A minibinder for a YwqK family antitoxin

The target was the toxin-antitoxin system YwqK family antitoxin from Sulfurimonas sp.

Target sequence: MNKKNIISSYPSKNIQIETYQEGDTLVTKFYYDTKNAYVKELTKEKDGTKDVKHFNVDGVLSKQEFFVDGKRHGIETRYLVSKAEKTVKSTKTYHEGKLHGECITYNALGGIIKQEFFVHGKREEKES

Starting binder: SKEELKKQIAALFARLQELQAEHKKKQAELAKSGASGDEFEEARDDFESEFRNTVSKIARLQRKLQ

Backbone model:
């Protein structure tokens, strides 16, 4: 029942972008240019909200981010992908397209390297 | 009308090509200026966001033709 629509293809003729509807959710898949068609980016859109997942060439989640009405919203998470474990590399918090809340960078062991706080895109100075 | 929808869809496909060209130019400009990795990433994120939004518009309009 899910009718797929091919939006574009690479010069190699491999599918680049396809979409389909799952109930009220529009699903968009952006592929790497390979015959095994690994997904590079998966977007699920419903009611003006987008949940976007990014994957590396091995199919491992590398980033997840959210949009509301076309603007970044909520928590963007980036991962340091490895064979043994998935480790959060950084988080950024957005509201209406601007940094708003905590932004944290981690080392490979999960320790905090950098921690910033933003209000409407403006970094608040942190006491040492 | 279906003819108006087809024209809008064609314009959006043309917009995708424009975005790709703009992105290539921006990448070249950043490389020449010695831009940081963060600047490259920001430019890529901006391009991907606009490209993604345009693809969503195409998909919605194509559904209306069916």
């Amino acid at each position: 029942m899910n009718k797929k629509n091919i939006i574009s293809s690479y010069p190699s003729k491999n599918i680049q972008i396809e979409t389909y509807q799952e109930g009220d959710t529009l699903v968009t898949k952006f592929y790497y240019d390979t015959k095994n068609a690994y997904v590079k980016e998966l977007t699920k859109e419903k009611d003006g909200t987008k949940d976007v997942k990014h994957f590396n060439v091995d199919g491992v989640l590398s980033k997840q981010e959210f949009f509301v009405d076309g603007k970044r919203h909520g928590i963007e998470t980036r991962y340091l992908v490895s064979k043994a474990e998935k480790t959060v590399k950084s988080t950024k918090t957005y509201h209406e397209g601007k940094l708003h809340g905590e932004c944290i960078t981690y080392n490979a062991l999960g320790g905090i390297i950098k921690q910033e706080f933003f209000v409407h895109g403006k970094r608040e100075e942190k006491e040492s | 009308s279906k003819e108006e929808l087809k024209k809008q869809i064609a314009a959006l496909f043309a917009r995708l090509q424009e975005l790709q060209a703009e992105h290539k130019k921006k990448q070249a400009e950043l490389a020449k200026s010695g831009a940081s990795g963060d600047e490259f990433e920001e430019a890529r994120d901006d391009f991907e966001s606009e490209f993604r939004n345009t693809v969503s518009k195409i998909a919605r309009l194509q559904r209306k033709l069916q």

Every structure and binding outcome described here was computed, not measured.

The first mutant combined D45K, R52K, I58K and R63Q, all on the binder's second helix. Asp45 had formed salt bridges with target Lys63, Arg72 and Arg78, and Arg52 with target Glu41 and Glu65. Ile58 had grazed target Ile7, and Arg63 had hydrogen-bonded to target Gln21. The mutant was predicted to bind much more weakly than its parent, the starting design, and had no reliable pose. Putting lysine among three positive side chains was a plausible cause, though the mutations could not be separated.

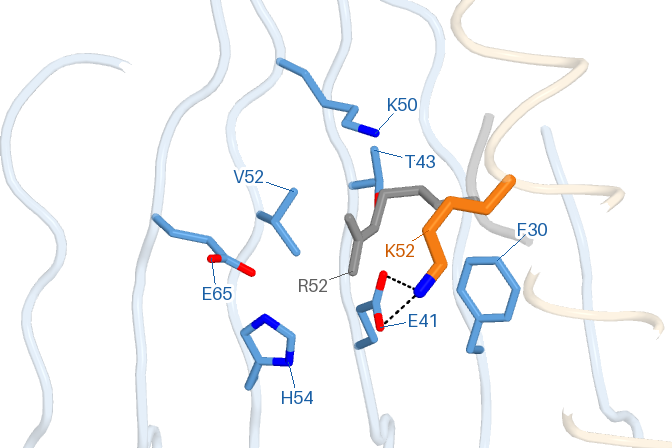
R52K near target Glu41, Val52 and Glu65, with the old side chain gray, the new one orange and target residues blue. In every panel, a dashed line is a polar contact in that particular model; the text counts only contacts that most of the models share.

Next came I58F and Q62M, changing the isoleucine beside target Ile7 and a glutamine hydrogen-bonded to target Asn5. A much weaker binder was expected, and no dependable complex emerged. The ring may have fitted poorly, and methionine could not replace the amide's hydrogen bonding.

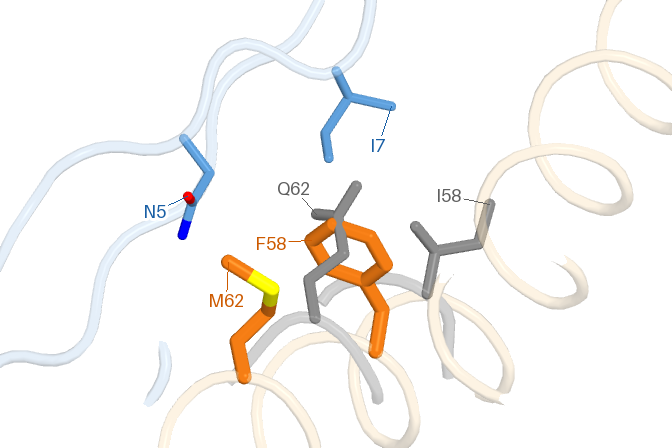
I58F and Q62M beside target Asn5 and Ile7.

Q20S, D45Y, V55S and Q62W altered a first-helix glutamine with no steady contact, the salt-bridging Asp45, a valine resting on target Ile17, and Gln62. Binding was predicted to be weaker, in a different pose. Trp62 lay against target Gln21 and Leu26, both serines made only glancing contacts, and Tyr45 held nothing steadily. Losing both a charged and a hydrophobic anchor probably let the binder shift.

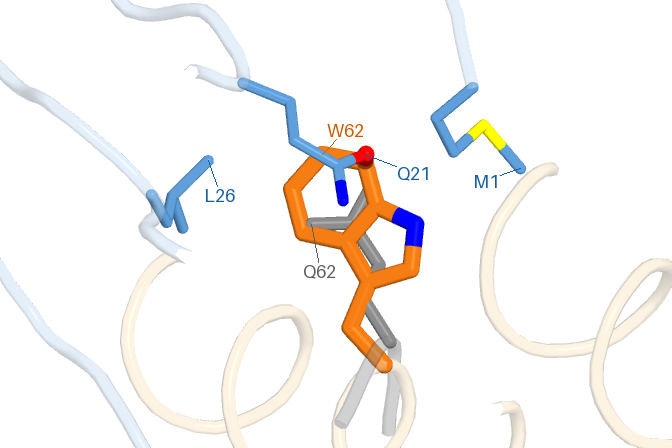
Q62W with target Met1, Gln21 and Leu26, the old binder laid onto the new pose.

S49N and R63I replaced a serine that skimmed target Phe67 and Gly70 and the arginine bonded to target Gln21. This mutant was predicted to bind more tightly and became the parent. Asn49 packed against target Phe67, while Ile63 only brushed target Gln21 and Leu26. Better coverage of the aromatic ring may have helped, and the arginine's hydrogen bond appeared dispensable.

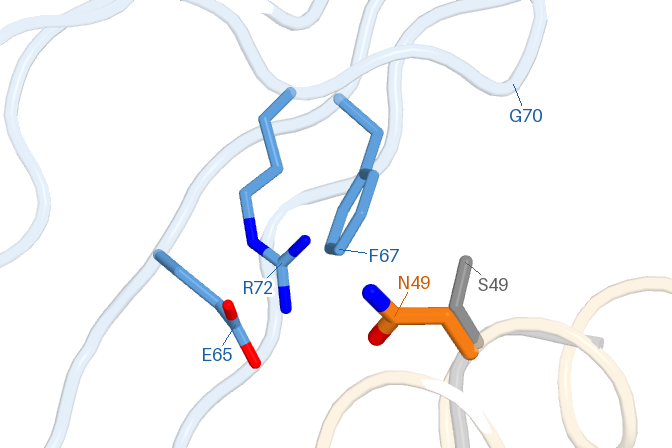
S49N near target Phe67 and Gly70.

D45K was then combined with E48L, F51L and N53L. In the parent, Asp45 paired with target Lys63 and Arg78, Glu48 sat near the like-charged target Glu41, Phe51 contacted target Ile17, and Asn53 hydrogen-bonded to target Lys50. The result was expected to be a far weaker binder, with no trustworthy pose. Any relief of repulsion at position 48 was presumably outweighed by the charge reversal and the lost hydrogen bond.

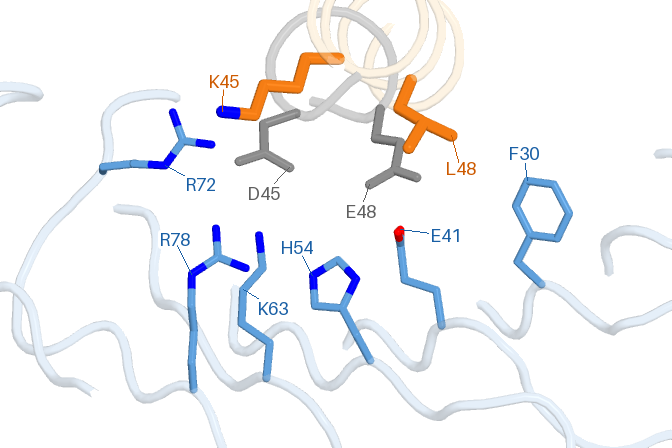
D45K and E48L with target Glu41, Lys63 and Arg78.

F13V and Q66R changed a first-helix phenylalanine lying on target Ile7 and the terminal glutamine, which lay on target Lys3. The mutant was predicted to bind more weakly. Val13 made no lasting contact, and Arg66 brought a positive charge up against target Lys3. Either the shorter reach or the repulsion could have been responsible.

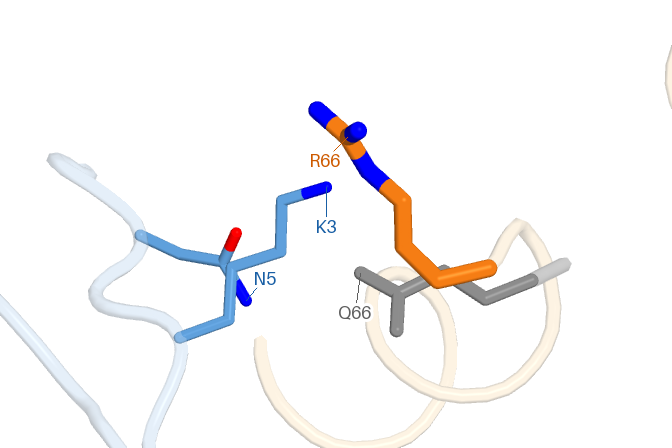
Q66R beside target Lys3 and Asn5.

Another mutant carried F13K, E41M, Q62M and I63K. Phe13 had covered target Ile7, binder Glu41 had paired with target Arg78, and Gln62 and Ile63 had made only light contacts. It was expected to be a weaker binder. Lys13 still reached target Ile7, Met62 packed against target Asn5 and Ile7, and Lys63 hydrogen-bonded to target Gln21. These contacts apparently did not make up for losses that included the salt bridge at binder position 41 and Arg52's packing against target Thr43.

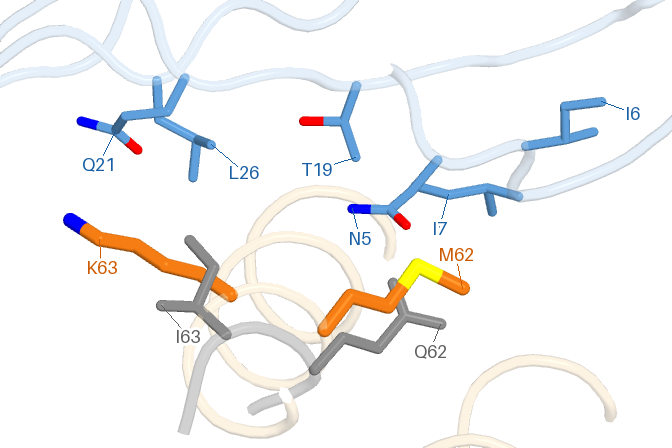
Q62M and I63K near target Asn5, Ile7, Gln21 and Leu26.

D46R and R52Y replaced an aspartate just within reach of target Arg72 and the arginine that paired with target Glu41 while lying across target Thr43 and Val52. Much weaker binding was predicted, without a credible pose. Tyrosine could not supply the salt bridge, and Arg46 may have been repelled by target Arg72.

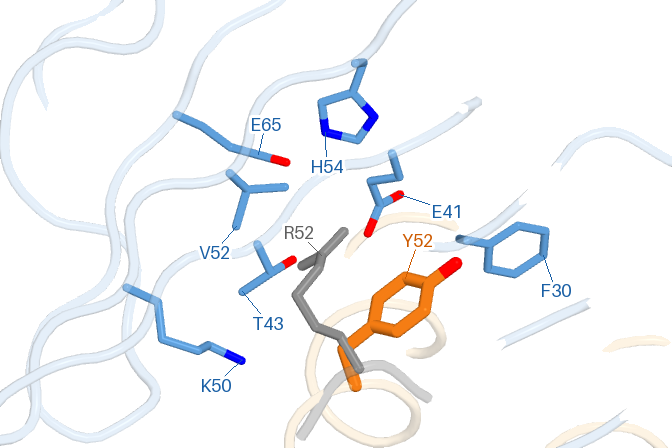
R52Y among target Glu41, Thr43, Val52 and Glu65.

N49Q and S56T each added one carbon, to the asparagine on target Phe67 and to a serine hydrogen-bonded to target Glu45. The pair was predicted to bind far more weakly. Gln49 kept its packing and gained a hydrogen bond to the backbone of target Gly70, but Thr56 lost the bond to target Glu45. This suggested that position 56 tolerated little extra bulk, although the contacts hardly explained so large a drop.

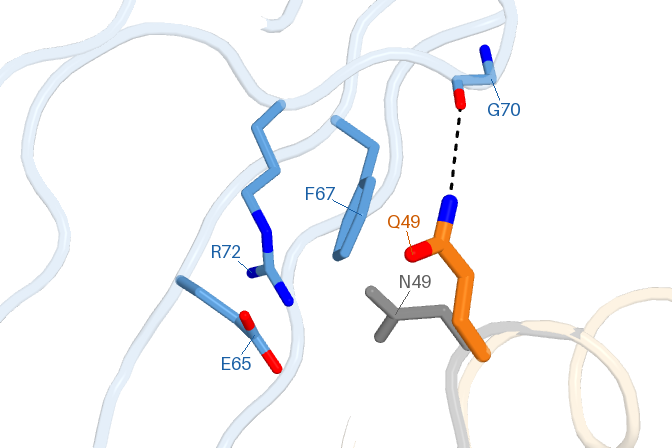
N49Q near target Phe67 and Gly70.

D46E, E48T, R52T and N53R changed the acids near target Arg72 and Glu41, the salt-bridging Arg52, and the asparagine bonded to target Lys50. A much weaker binder was expected, and its placement was uncertain. Threonine lacked arginine's reach and charge, and Arg53 would have faced a lysine.

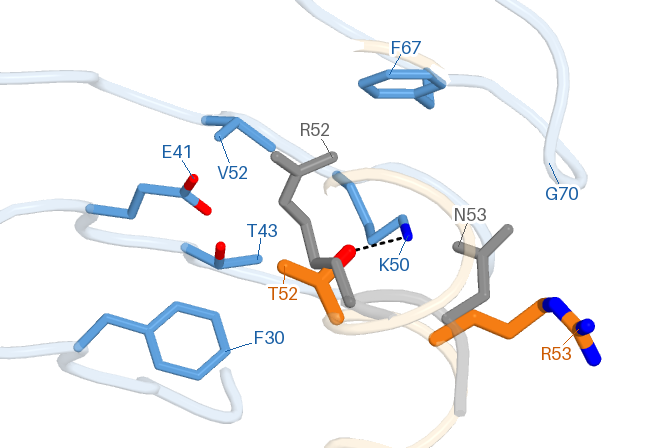
R52T and N53R with target Glu41, Thr43, Lys50 and Val52.

V55E and Q62V replaced the valine on target Ile17 and the glutamine loosely touching target Asn5 and Ile7. The mutant was predicted to bind much more weakly and found no convincing pose. Burying a carboxylate against isoleucine was the likeliest cost, consistent with the earlier mutant that put serine there.

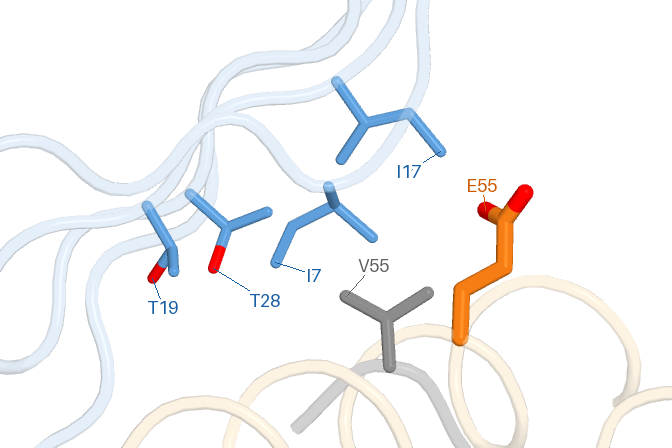
V55E near target Ile7, Ile17 and Thr19.

L16P, E41K, F51Y and R52K altered a first-helix leucine with no steady contact and the residues engaging target Arg78, Ile17 and Glu41, respectively. The mutant was expected to be a far weaker binder, again lacking a reliable pose. Proline could have disrupted the helix, and Lys41 would have put like charges where a salt bridge had been.

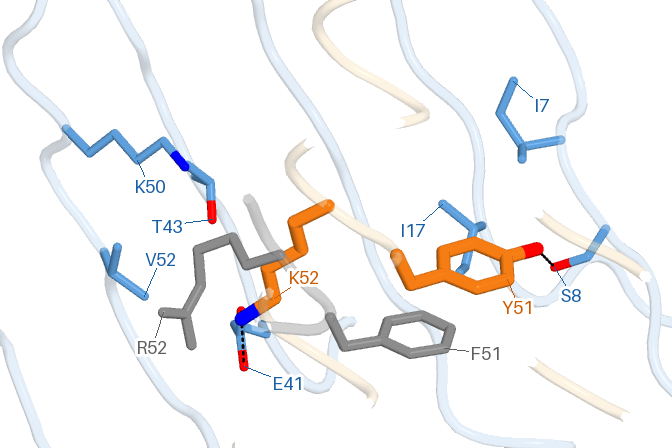
R52K and F51Y with target Ile17, Glu41, Thr43 and Val52.

F13M, E42R, F51Q and R60K changed the phenylalanines on target Ile7 and Ile17, a glutamate with no steady contact, and an arginine paired with target Glu45. Tighter binding was predicted, and this mutant became the parent. Met13 stayed on target Ile7, Gln51 packed against target Phe30, and Arg42 remained unengaged. Lys60 kept the salt bridge and added contact with target Leu26, while binder Val55 reached target Ile7. The helices may have settled more snugly, but no single mutation could be credited.

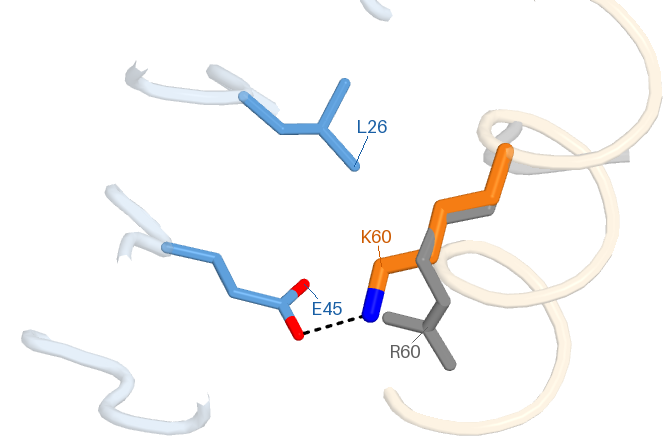
R60K beside target Leu26 and Glu45.

M13F and Q51F restored the phenylalanines at the positions touching target Ile7 and Phe30, while Q62R and I63R replaced two lightly engaged residues. This mutant was predicted to bind more weakly. Both rings now touched target Ile6, Arg62 bonded to target Gln21, and Arg63 formed a salt bridge with target Asp69. Such different partners suggested that the binder had moved to a less favorable position.

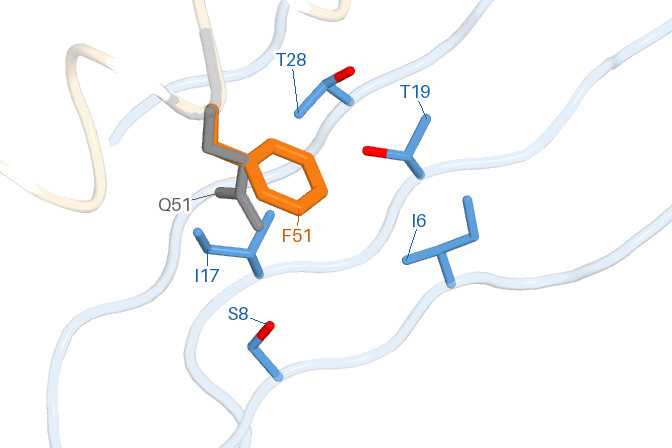
Q51F with target Ile6, Ile17 and Thr19, the old binder laid onto the new pose.

R52K and S56K put lysines in place of the residues bonded to target Glu41 and Glu45. Far weaker binding was predicted, with no dependable pose. Lysine kept the charge at position 52 but lacked arginine's flat, multiply hydrogen-bonding guanidinium group, and it may have been too large for position 56.

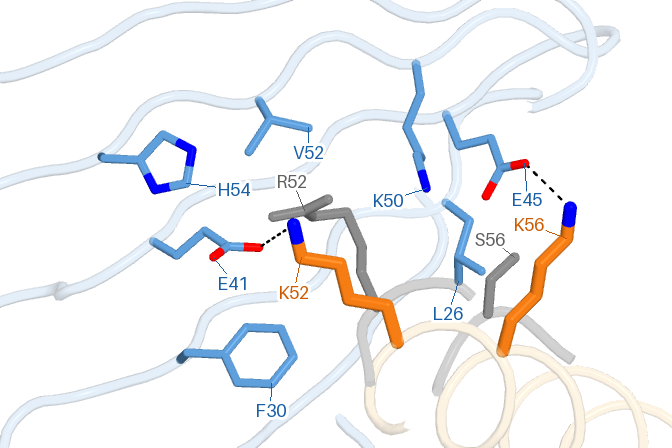
R52K and S56K with target Glu41, Glu45, Lys50 and Val52.

N49F and T54V replaced the asparagine on target Phe67 and a threonine with no steady contact. The mutant was expected to be a stronger binder and became the parent. Phe49 packed against target Phe67, and Val54 stayed unengaged. Elsewhere, binder Leu16 met target Ile17 and Arg52 regained its salt bridge to target Glu65, though Val55 left target Ile7. Contact between the two aromatic rings was a reasonable explanation, but an indirect effect of Val54 remained possible.

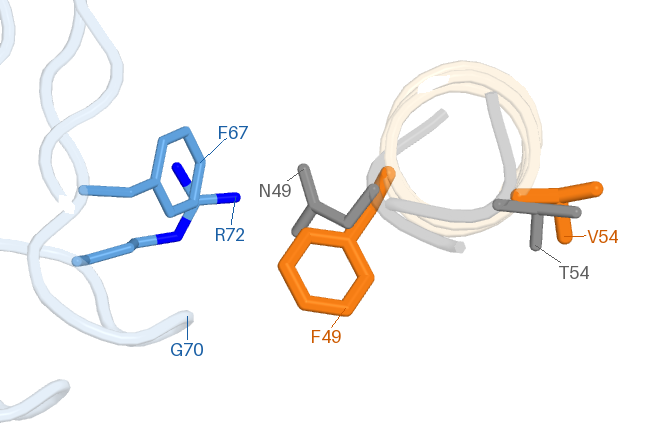
N49F and T54V with target Phe67, Gly70 and Arg72.

E48Y, Q51T, I58M and Q66H changed the glutamate near target Glu41 and the residues touching target Phe30, Ile7 and Asn5, respectively. The mutant was predicted to bind much more weakly and could not be placed reliably. Tyrosine may have crowded the interface, or the packing at positions 51 and 58 may have suffered.

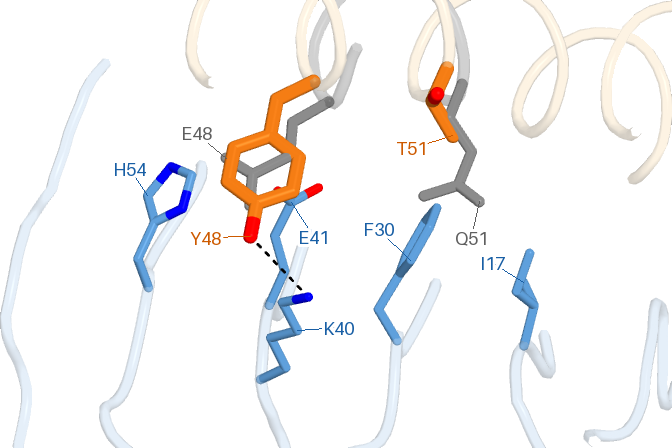
E48Y and Q51T near target Ile17, Phe30 and Glu41.

The best design therefore carried F13M, E42R, S49F, F51Q, T54V, R60K and R63I. It was predicted to bind much more tightly than the starting design, with a confidently modelled interface.

Final binder: SKEELKKQIAALMARLQELQAEHKKKQAELAKSGASGDEFERARDDFEFEQRNVVSKIAKLQIKLQ

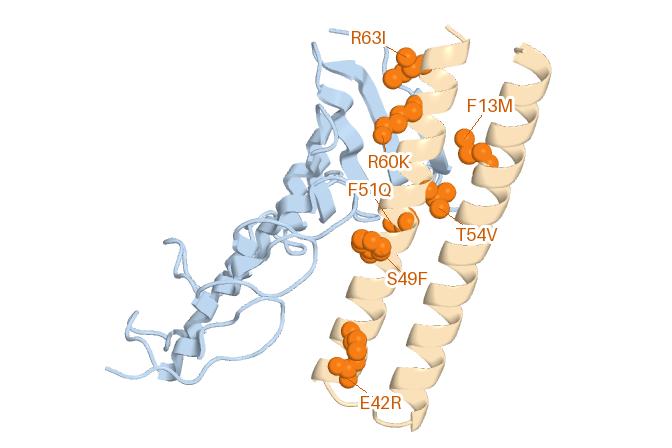
The final complex, with the target pale blue, the binder pale orange and side chains that differ from the start as orange spheres.

The predictions favored a helix laid across the target's strands with closely matched charges. Binder Glu41 and Asp45 supplied acids for target Arg78, with Asp45 also reaching target Lys63. Arg52 bridged target Glu41 and Glu65, and Lys60 paired with target Glu45. Small polar side chains suited positions 53 and 56, where asparagine and serine hydrogen-bonded to target Lys50 and Glu45. Binder Met13, Leu16, Val55, Ile58 and Ala59 covered target Ile7, Ile17, Thr19 and Leu26, while Gln51 rested on target Phe30 and Phe49 on target Phe67.

The predictions argued against losing either anchoring acid, replacing Arg52 even with lysine, enlarging Ser56, or making Val55 polar. Every mutant that changed Glu48, Ile58 or Gln62 also fared worse, despite the like charge beside Glu48. Because mutations always came in groups, these preferences remained inferences about individual positions.